A minibinder for an AA1-like domain-containing protein

The target is an AA1-like domain-containing protein from Pleosporineae.

Target sequence: MKFAIATLFAGVAAAAPTASPDVHGDPYETVTISNFSYAFPYKGNPQMNFYIHSQRVDNVHCAAVNFEVGGVYSCDDPSYTFRVLEETGHKLRLAHVLNGPSMVGDFFIRMYGPIPTALSQTGTSTADLDKEGTA

Starting binder sequence: MRIIIKAYKENGEIQSVSATIYNDDGSKFSEGNVPYVEPLTEEEAEEIVRMFLDYYPGAKAELEIYENGKVKSKKIQ

Here is the predicted structure of the unmutated complex.
């Protein structure tokens, strides 16, 4: 996959790699969303969850129950937040704040399932957090 | 059309449900698996069976509940 190779760009002629590689000088982040699931159980609440991976984190879980369009929710790492842009959560905006401006990107999740109220992601969804903004 | 729904319990609560839908000729029509952020009760899993039967009129469905290797069969139709 392309994301593993993208880390090669960090190796070019950097001056002094000081103490922390916290990447505060990096203006954006490439995030992959995987294992997105949506369910709306009969007489229950809509729920969604997914995992994110980037140059900065590995396998961070994000979830929301009783979510609504326009709602903003935190991931298990609370420096990541997301806004639901469409009903199933298949369109969402992810935001990350790490010692700098909040950076955002929008994701479109391809989903499939045996009924419309039980959907799972096919493949993965990758986008850059390359614009200043909030979830 | 035949629908096999498997509900997986851990610590007394259903954590995920898988479904496989078979055509009359035995070939697979569709399948899916959904993990739940809020676990389900058995009653809620039975309501999922109803959702499938509503979406696929004329199908026959079977709910199987798994817990620690234990199988509990229920017939819905």
């Amino acid at each position: 996959m392309k994301f593993a190779i993208a880390t090669l760009f960090a190796g070019v002629a950097a001056a002094a790699p000081t103490a922390s590689p916290d990447v505060h000088g990096d203006p954006y982040e490439t995030v992959t969303i995987s294992n997105f699931s949506y369910a709306f159980p009969y007489k229950g609440n809509p729920q969604m969850n997914f995992y994110i991976h980037s140059q900065r984190v590995d396998n961070v879980h994000c979830a929301a129950v009783n979510f609504e369009v326009g709602g903003v929710y935190s991931c298990d790492d609370p420096s990541y937040t997301f806004r639901v842009l469409e009903e199933t959560g298949h369109k969402l905006r992810l935001a990350h704040v790490l010692n700098g401006p909040s950076m955002v990107g929008d994701f479109f999740i391809r989903m499939y399932g045996p009924i419309p109220t039980a959907l799972s992601q096919t493949g993965t969804s990758t986008a850059d957090l390359d614009k200043e903004g909030t979830a | 059309m035949r629908i096999i729904i498997k509900a997986y319990k851990e610590n007394g609560e259903i954590q995920s449900v898988s479904a496989t839908i078979y055509n009359d000729d035995g070939s697979k029509f569709s399948e899916g698996n959904v993990p739940y952020v809020e676990p389900l009760t058995e009653e809620e899993a039975e309501e999922i069976v109803r959702m499938f039967l509503d979406y696929y009129p004329g199908a026959k469905a079977e709910l199987e509940i798994y817990e620690n290797g234990k199988v509990k069969s229920k017939k819905i139709q």

All structures and all effects of sequence changes described here come from computational prediction, and none has been measured.

Round 1 looks at A19Q, and the predicted call is that it greatly reduces binding. In the starting design, which serves as the template, Ala19 lies in the binder's second strand and just grazes the target's Pro114. With glutamine there, the binder cannot be placed reliably on the target. A longer, polar side chain may be hard to accommodate beside the nonpolar proline ring. Ala19 stays.

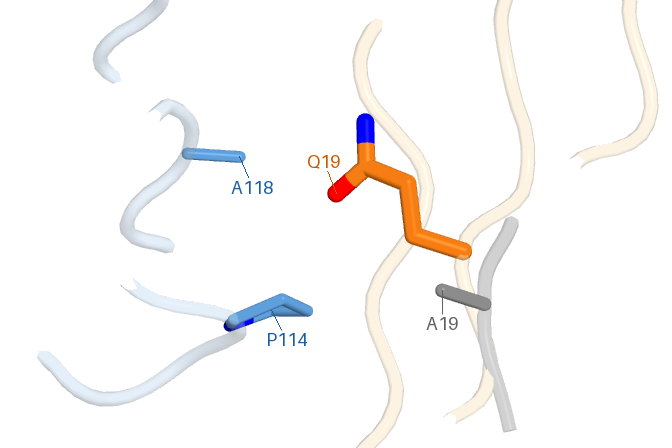
A19Q near the target's Pro114 and Ala118, with the old side chain in gray, the new one in orange and target residues in blue. Only one of the repeated predictions is pictured each time, with dashes for its possible hydrogen bonds; the text counts only contacts that most of the models share.

When it comes to E38D in round 2, predicted binding gets worse. The binder's loop residue Glu38 makes a backbone hydrogen bond to the target's Gln47 and rests against its Val65. Aspartate keeps the charge but is one methylene shorter, and the variant has no dependable docking position. Reach therefore seems to matter here, and the template keeps glutamate.

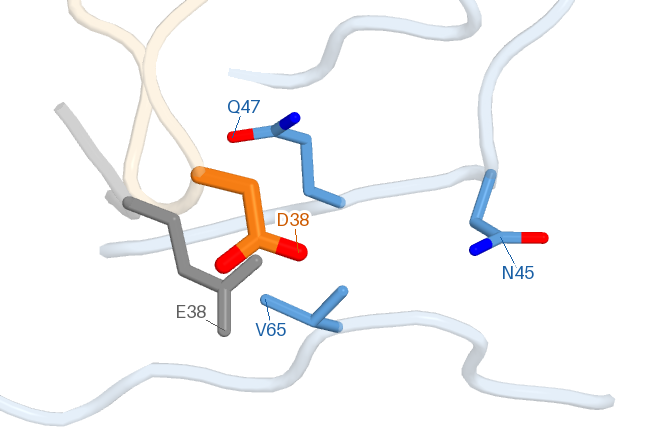
E38D with the target's Asn45, Gln47 and Val65.

The Y55N edit of round 3 seems to hurt predicted binding. Tyr55, on the binder's helix, lays its ring against the target's Ile115 and Pro116. Small, polar asparagine offers little to these nonpolar side chains, which may explain why the modelled complex becomes uncertain. The edit is dropped.

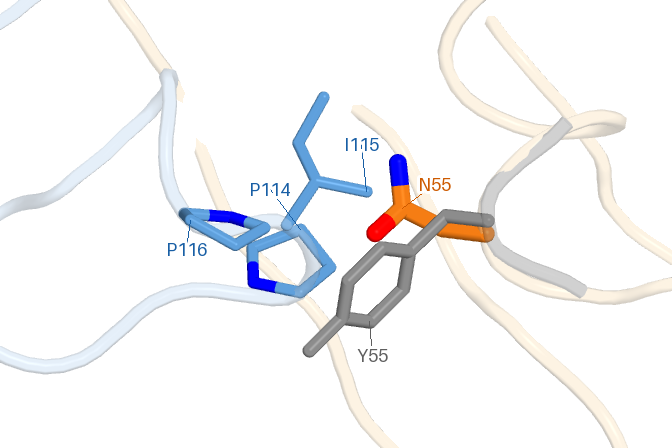
Y55N with the target's Pro114, Ile115 and Pro116.

For E31Q in round 4, the prediction is much weaker binding. Glu31, in the binder's third strand, only brushes the target's Tyr112 and Pro114, yet replacing its acid with an amide of similar size leaves no convincing bound arrangement. Such faint contacts do not explain so large a loss. Glu31 is retained.

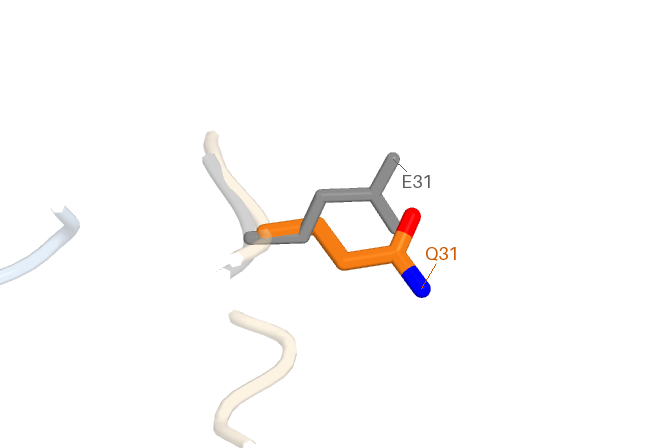
E31Q laid onto the earlier design's pose, with no target residue close enough to be drawn.

Round 5 looks at E44Q, which is predicted to enhance binding. Glu44, on the binder's helix, has no lasting contact with the target, whereas Gln44 lightly touches the target loop at Tyr42, Lys43 and Gly44. Elsewhere, the binder's Glu38 gains a hydrogen bond to the target's Asn45, and its Met51 leaves the target's Tyr42. A neutral amide, able to donate hydrogen bonds as well as accept them, may sit more comfortably against this loop. The variant becomes the template.

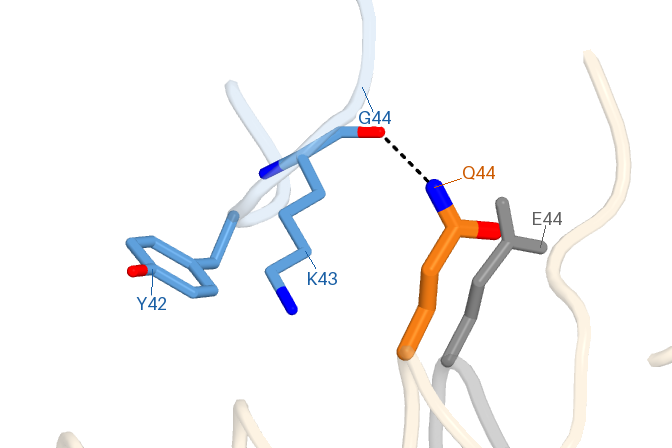
E44Q with the target's Tyr42, Lys43 and Gly44.

With V37E in round 6, predicted binding gets far worse. The binder's loop residue Val37 forms a backbone hydrogen bond to the target's Gln47 and nestles against its Asn49, Ala63 and Val65. The glutamate variant finds no well-defined position. Pressing a charge against this partly nonpolar patch would probably strip water from it without adequate compensation. Valine stays.

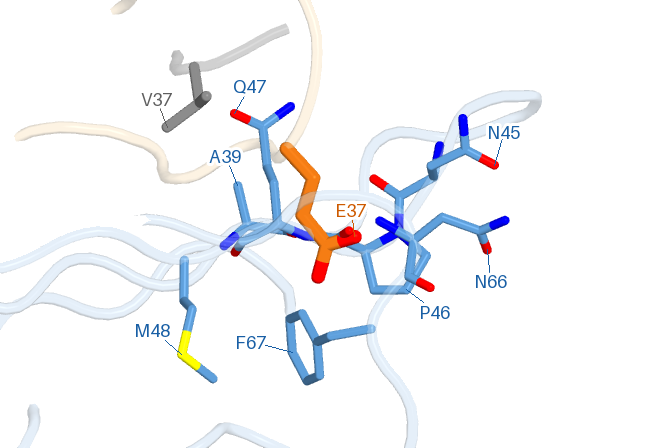
V37E laid onto the earlier design's pose, among target residues including Ala39, Gln47, Met48 and Phe67.

The E38K edit of round 7 appears to weaken the modelled binding. Glu38 in the template engages the target's Asn45, Gln47 and Val65, but Lys38 holds no persistent contact and the binder shifts. Binder residues Ala19, Pro35 and Tyr36 now meet the target's Pro114, Ala118 and Pro41, respectively. Meanwhile Asn33 loses its backbone hydrogen bond to the target's Ser120, Tyr36 leaves Gln47, and Val37 leaves Asn49. Lysine reverses the charge and cannot accept a hydrogen bond as glutamate does, which may loosen the loop. The template is unchanged.

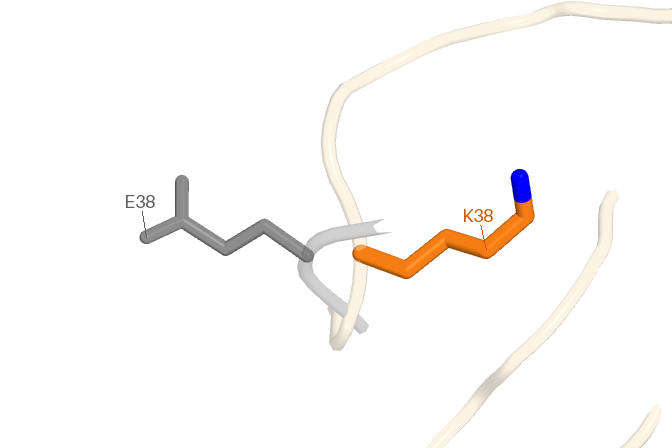
E38K with the old binder laid onto the new pose, and no target residue close enough to be drawn.

For M51E in round 8, the prediction is stronger binding. Met51, on the binder's helix, leans on the target's Thr117. Glu51 keeps that contact, also touches the target's Ile115, and forms a hydrogen bond with Thr117. Glutamate plausibly suits this spot because its methylenes supply some nonpolar surface while its carboxylate reaches a polar partner. The edit joins E44Q in the template.

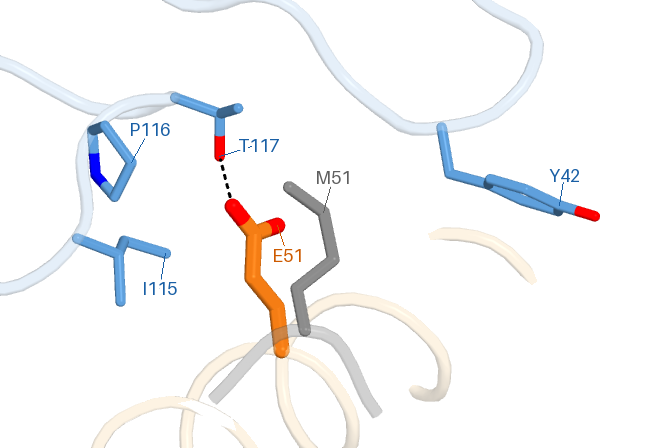
M51E with the target's Tyr42, Ile115, Pro116 and Thr117.

Round 9 looks at V34F, and predicted binding is about the same. Val34, in the binder's third strand, contacts the target's Ala118, while the larger Phe34 spreads across Pro114, Ala118 and Leu119. The binder's Pro35 also gains a backbone hydrogen bond to the target's Asn49, and its Tyr56 settles against Pro114. The ring evidently finds room, but the contacts do not reveal why it brings no benefit. The template keeps valine.

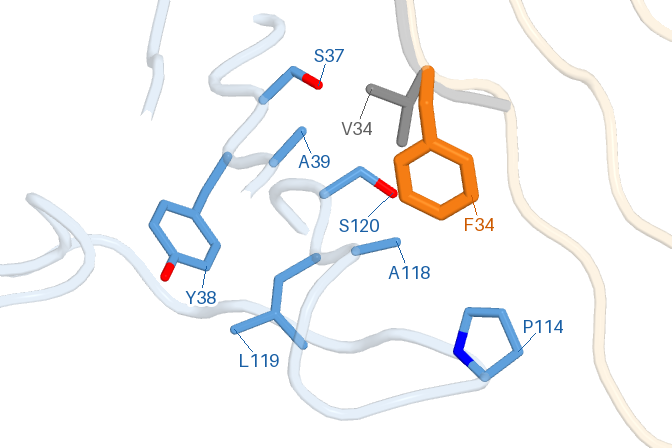
V34F among target residues including Pro114, Ala118 and Leu119.

When V37E returns in round 10, now alongside Glu51, predicted binding again gets far worse. Val37 still ties the binder's loop to the target's Gln47, Asn49, Ala63 and Val65, and glutamate again leaves the placement unresolved. The gain on the helix does not rescue the edit, supporting the inference that this site wants a compact nonpolar residue. Val37 remains.

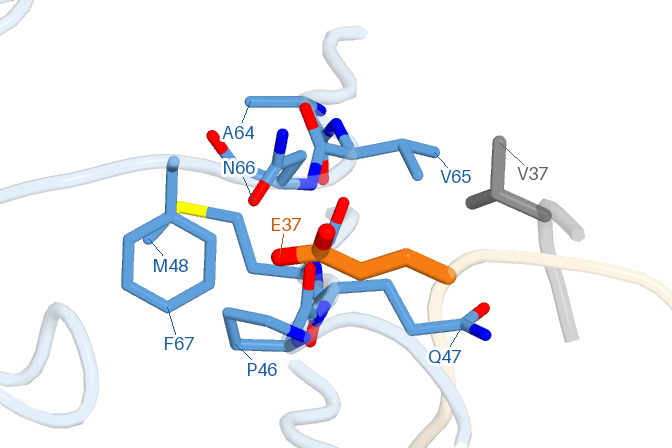
V37E laid onto the earlier design's pose, among target residues including Gln47, Met48, Val65 and Phe67.

The E51D edit of round 11 seems to hurt predicted binding. Glu51 touches the target's Ile115 and hydrogen-bonds to its Thr117, whereas Asp51 gives up both and lies against the target's Tyr42. New contacts from the binder's Ile21 and Ser30 to the target's Pro114 do not make up the difference. Methionine and glutamate both reach Thr117, so aspartate is probably too short. Glu51 is kept.

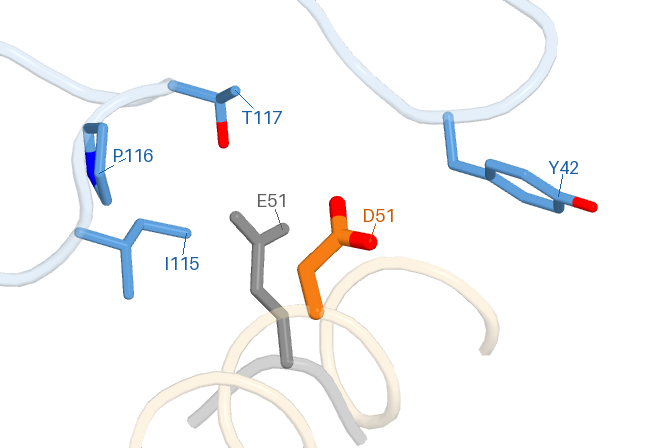
E51D with the target's Tyr42, Ile115, Pro116 and Thr117.

For Y36R in round 12, the computed call is much weaker binding. The binder's loop residue Tyr36 lies against the target's Ala39 and Gln47. Arg36 finds no stable partner, and the binder moves: its Asn33, Val34 and Val37 lose their respective contacts with the target's Ser120, Ala118 and Asn49. A flexible, charged side chain seems a poor substitute for a broad ring that may help seat the neighboring residues. The edit is discarded.

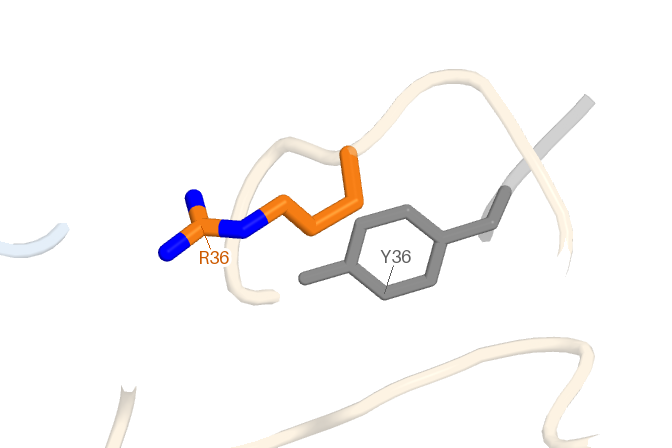
Y36R with the old binder laid onto the new pose, and no target residue close enough to be drawn.

Round 13 looks at Y36H, which is predicted to reduce binding sharply. Histidine offers a ring where Tyr36 meets the target's Ala39 and Gln47, but a smaller and more polar one, and no trustworthy complex emerges. Together with the arginine result, this suggests that the site depends on tyrosine's size and nonpolar face. Tyr36 stays.

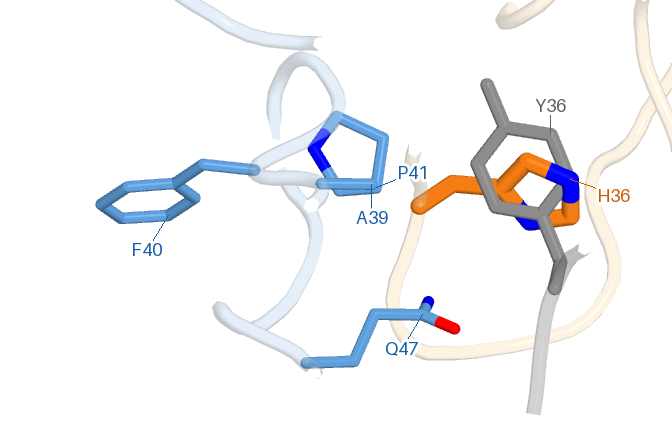
Y36H laid onto the earlier design's pose, with the target's Ala39, Phe40, Pro41 and Gln47.

As for Y56D in round 14, expected binding gets far worse. Tyr56, in the loop after the binder's helix, hydrogen-bonds to the backbone of the target's Pro114. Asp56 makes no sustained contact. The binder's Ile21 picks up Pro114, while its Pro35 loses the target's Ser37. Aspartate is much shorter and, when charged, cannot donate a hydrogen bond to a backbone carbonyl, a likely reason for the loss. The template keeps tyrosine.

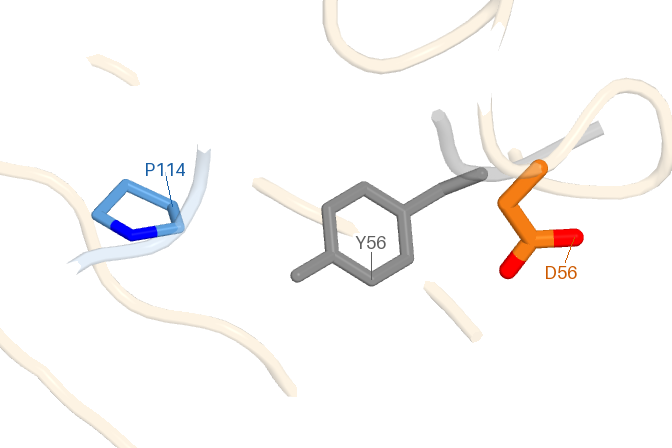
Y56D with the target's Pro114.

The G32M edit of round 15 seems to help predicted binding. Gly32, in the binder's third strand, has no side chain and hardly reaches the target's Pro114. Met32 fits against both Pro114 and Ala118, and the binder's Tyr56 now rests on Pro114 too. In exchange, the binder's Val34 loses its packing with Ala118, and its Tyr55 leaves the target's Ile115. Methionine probably fills vacant space over a nonpolar surface, and it may also favor the strand conformation more than glycine does. It joins Gln44 and Glu51 in the template.

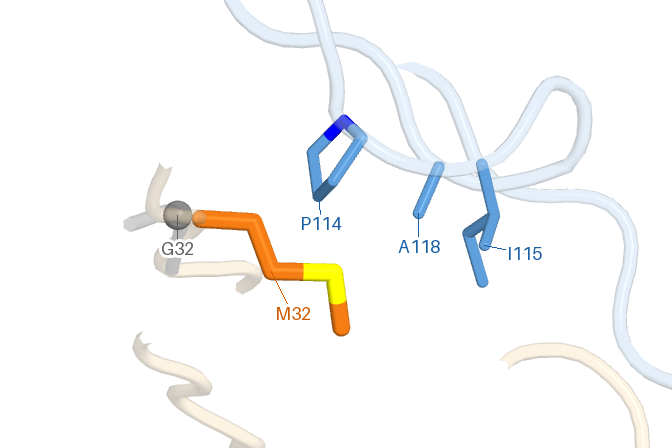
G32M with the target's Pro114, Ile115 and Ala118.

For F52Y in round 16, the prediction is no real difference. Phe52, on the binder's helix, sits against the target's Pro114 and Ile115, and Tyr52 does the same. The binder's Met32 additionally touches the target's Gly113, and its Tyr55 regains Ile115. The shared aromatic ring appears to do the work, with the hydroxyl merely tolerated. Phe52 is retained.

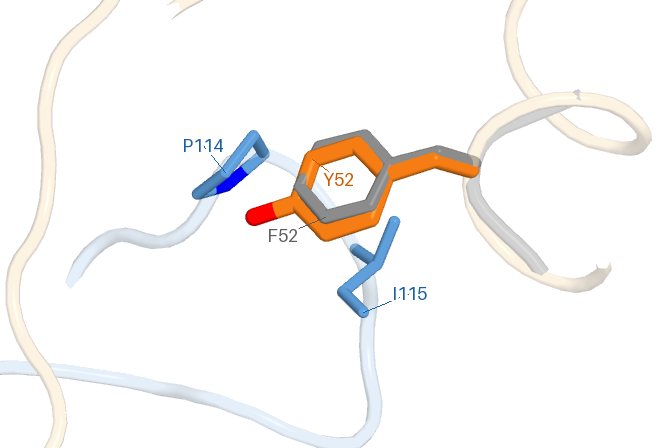
F52Y with the target's Pro114 and Ile115.

Round 17 looks at E38L, and the predicted call is a large drop in binding. Leucine could in principle cover the target's Val65, but it cannot reproduce the side-chain hydrogen bonding available to Glu38 near the target's Asn45. The variant has no credible docked position. With aspartate and lysine also faring worse, the position seems to need both glutamate's length and its acidic tip. Glu38 stays.

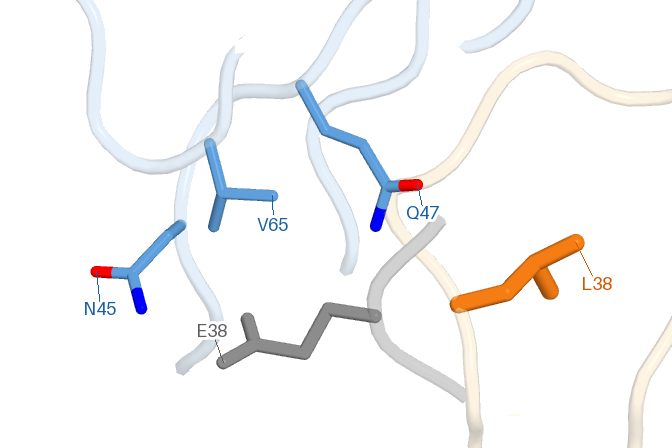
E38L laid onto the earlier design's pose, with the target's Asn45, Gln47 and Val65.

When V34F is tried beside Met32 in round 18, predicted binding gets worse. Val34 now only skims the target's Ser37, Ala39 and Ala118, while Phe34 again covers Pro114, Ala118 and Leu119. The binder's Tyr55 regains the target's Ile115, but Met32 loses Ala118. The edit was neutral when position 32 was glycine, so the two large side chains probably compete for the same surface. The template keeps Val34.

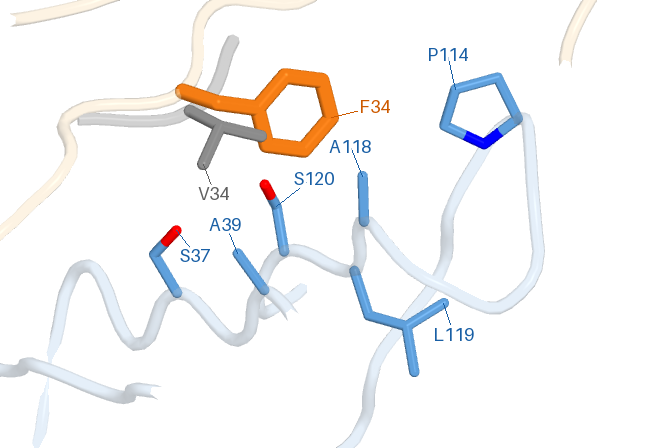
V34F among target residues including Pro114, Ala118, Leu119 and Ser120.

The E47D edit of round 19 seems to do little to predicted binding. Glu47, on the binder's helix, touches the target's Tyr42, and Asp47 preserves that contact, while the binder's Glu51 comes against the target's Ile115. This position apparently accepts either length of acidic side chain. The template keeps glutamate.

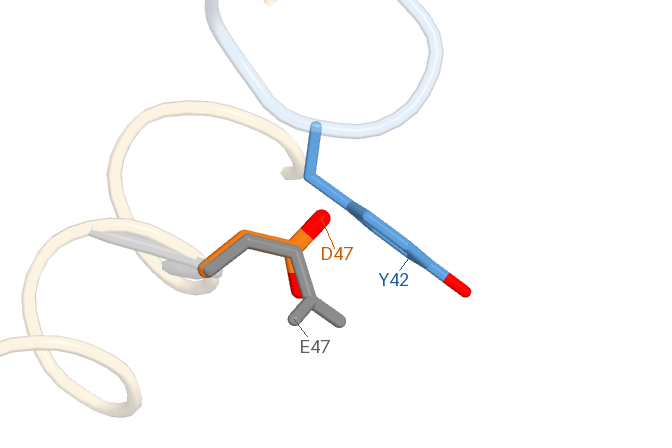
E47D with the target's Tyr42.

The best design overall carries G32M, E44Q and M51E. It is predicted to bind far better than the starting design, and its interface is modelled with confidence.

Final binder sequence: MRIIIKAYKENGEIQSVSATIYNDDGSKFSEMNVPYVEPLTEEQAEEIVREFLDYYPGAKAELEIYENGKVKSKKIQ

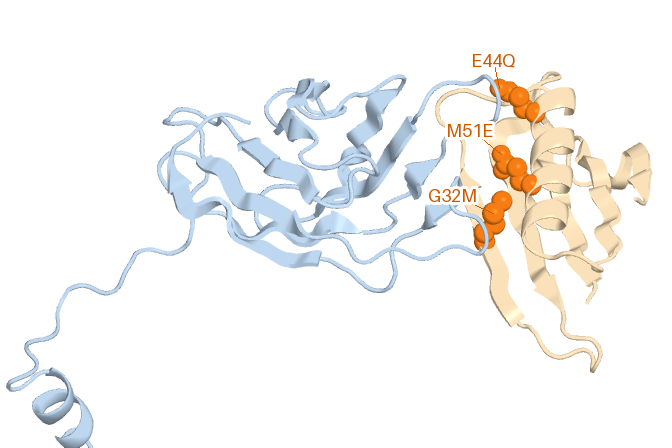
The final complex, with the target in pale blue, the binder in pale orange and the side chains that differ from the start as orange spheres.

The predictions favor a binder that holds two regions of this target. Along the target's strands and adjoining loop, binder residues 36 to 38 carry the interface, flanked by Pro35 against the target's Ser37 and Leu40 against its Pro41. Position 36 favors a large aromatic ring over Ala39 and Gln47. Position 37 favors compact, nonpolar valine against Asn49, Ala63 and Val65. Position 38 favors glutamate, which hydrogen-bonds to Asn45, and both 37 and 38 make backbone hydrogen bonds to Gln47. Nearby on the binder's helix, neutral Gln44 hydrogen-bonds to the backbone of the target's Tyr42 in the final model, and position 47 can meet that tyrosine with either acid.

At the target's stretch from Pro114 to Ala118, the predictions favor nonpolar cover with well-placed hydrogen bonds. The binder supplies methionine at 32 over Pro114 and Ala118, phenylalanine or tyrosine at 52 against Pro114 and Ile115, and tyrosine at 55 against Pro116. Its Tyr56 bonds to the Pro114 backbone, and its Glu51 is long enough to bond to Thr117.

The predictions disfavor shortening the acids at binder positions 38 and 51, putting lysine or leucine at 38, placing a charge at 37, and trading the tyrosines at 36, 55 and 56 for smaller polar or charged residues. They also argue against a bulky ring at 34 once Met32 is present, and against glutamine at 19 or 31, even though the original residues there scarcely meet the target.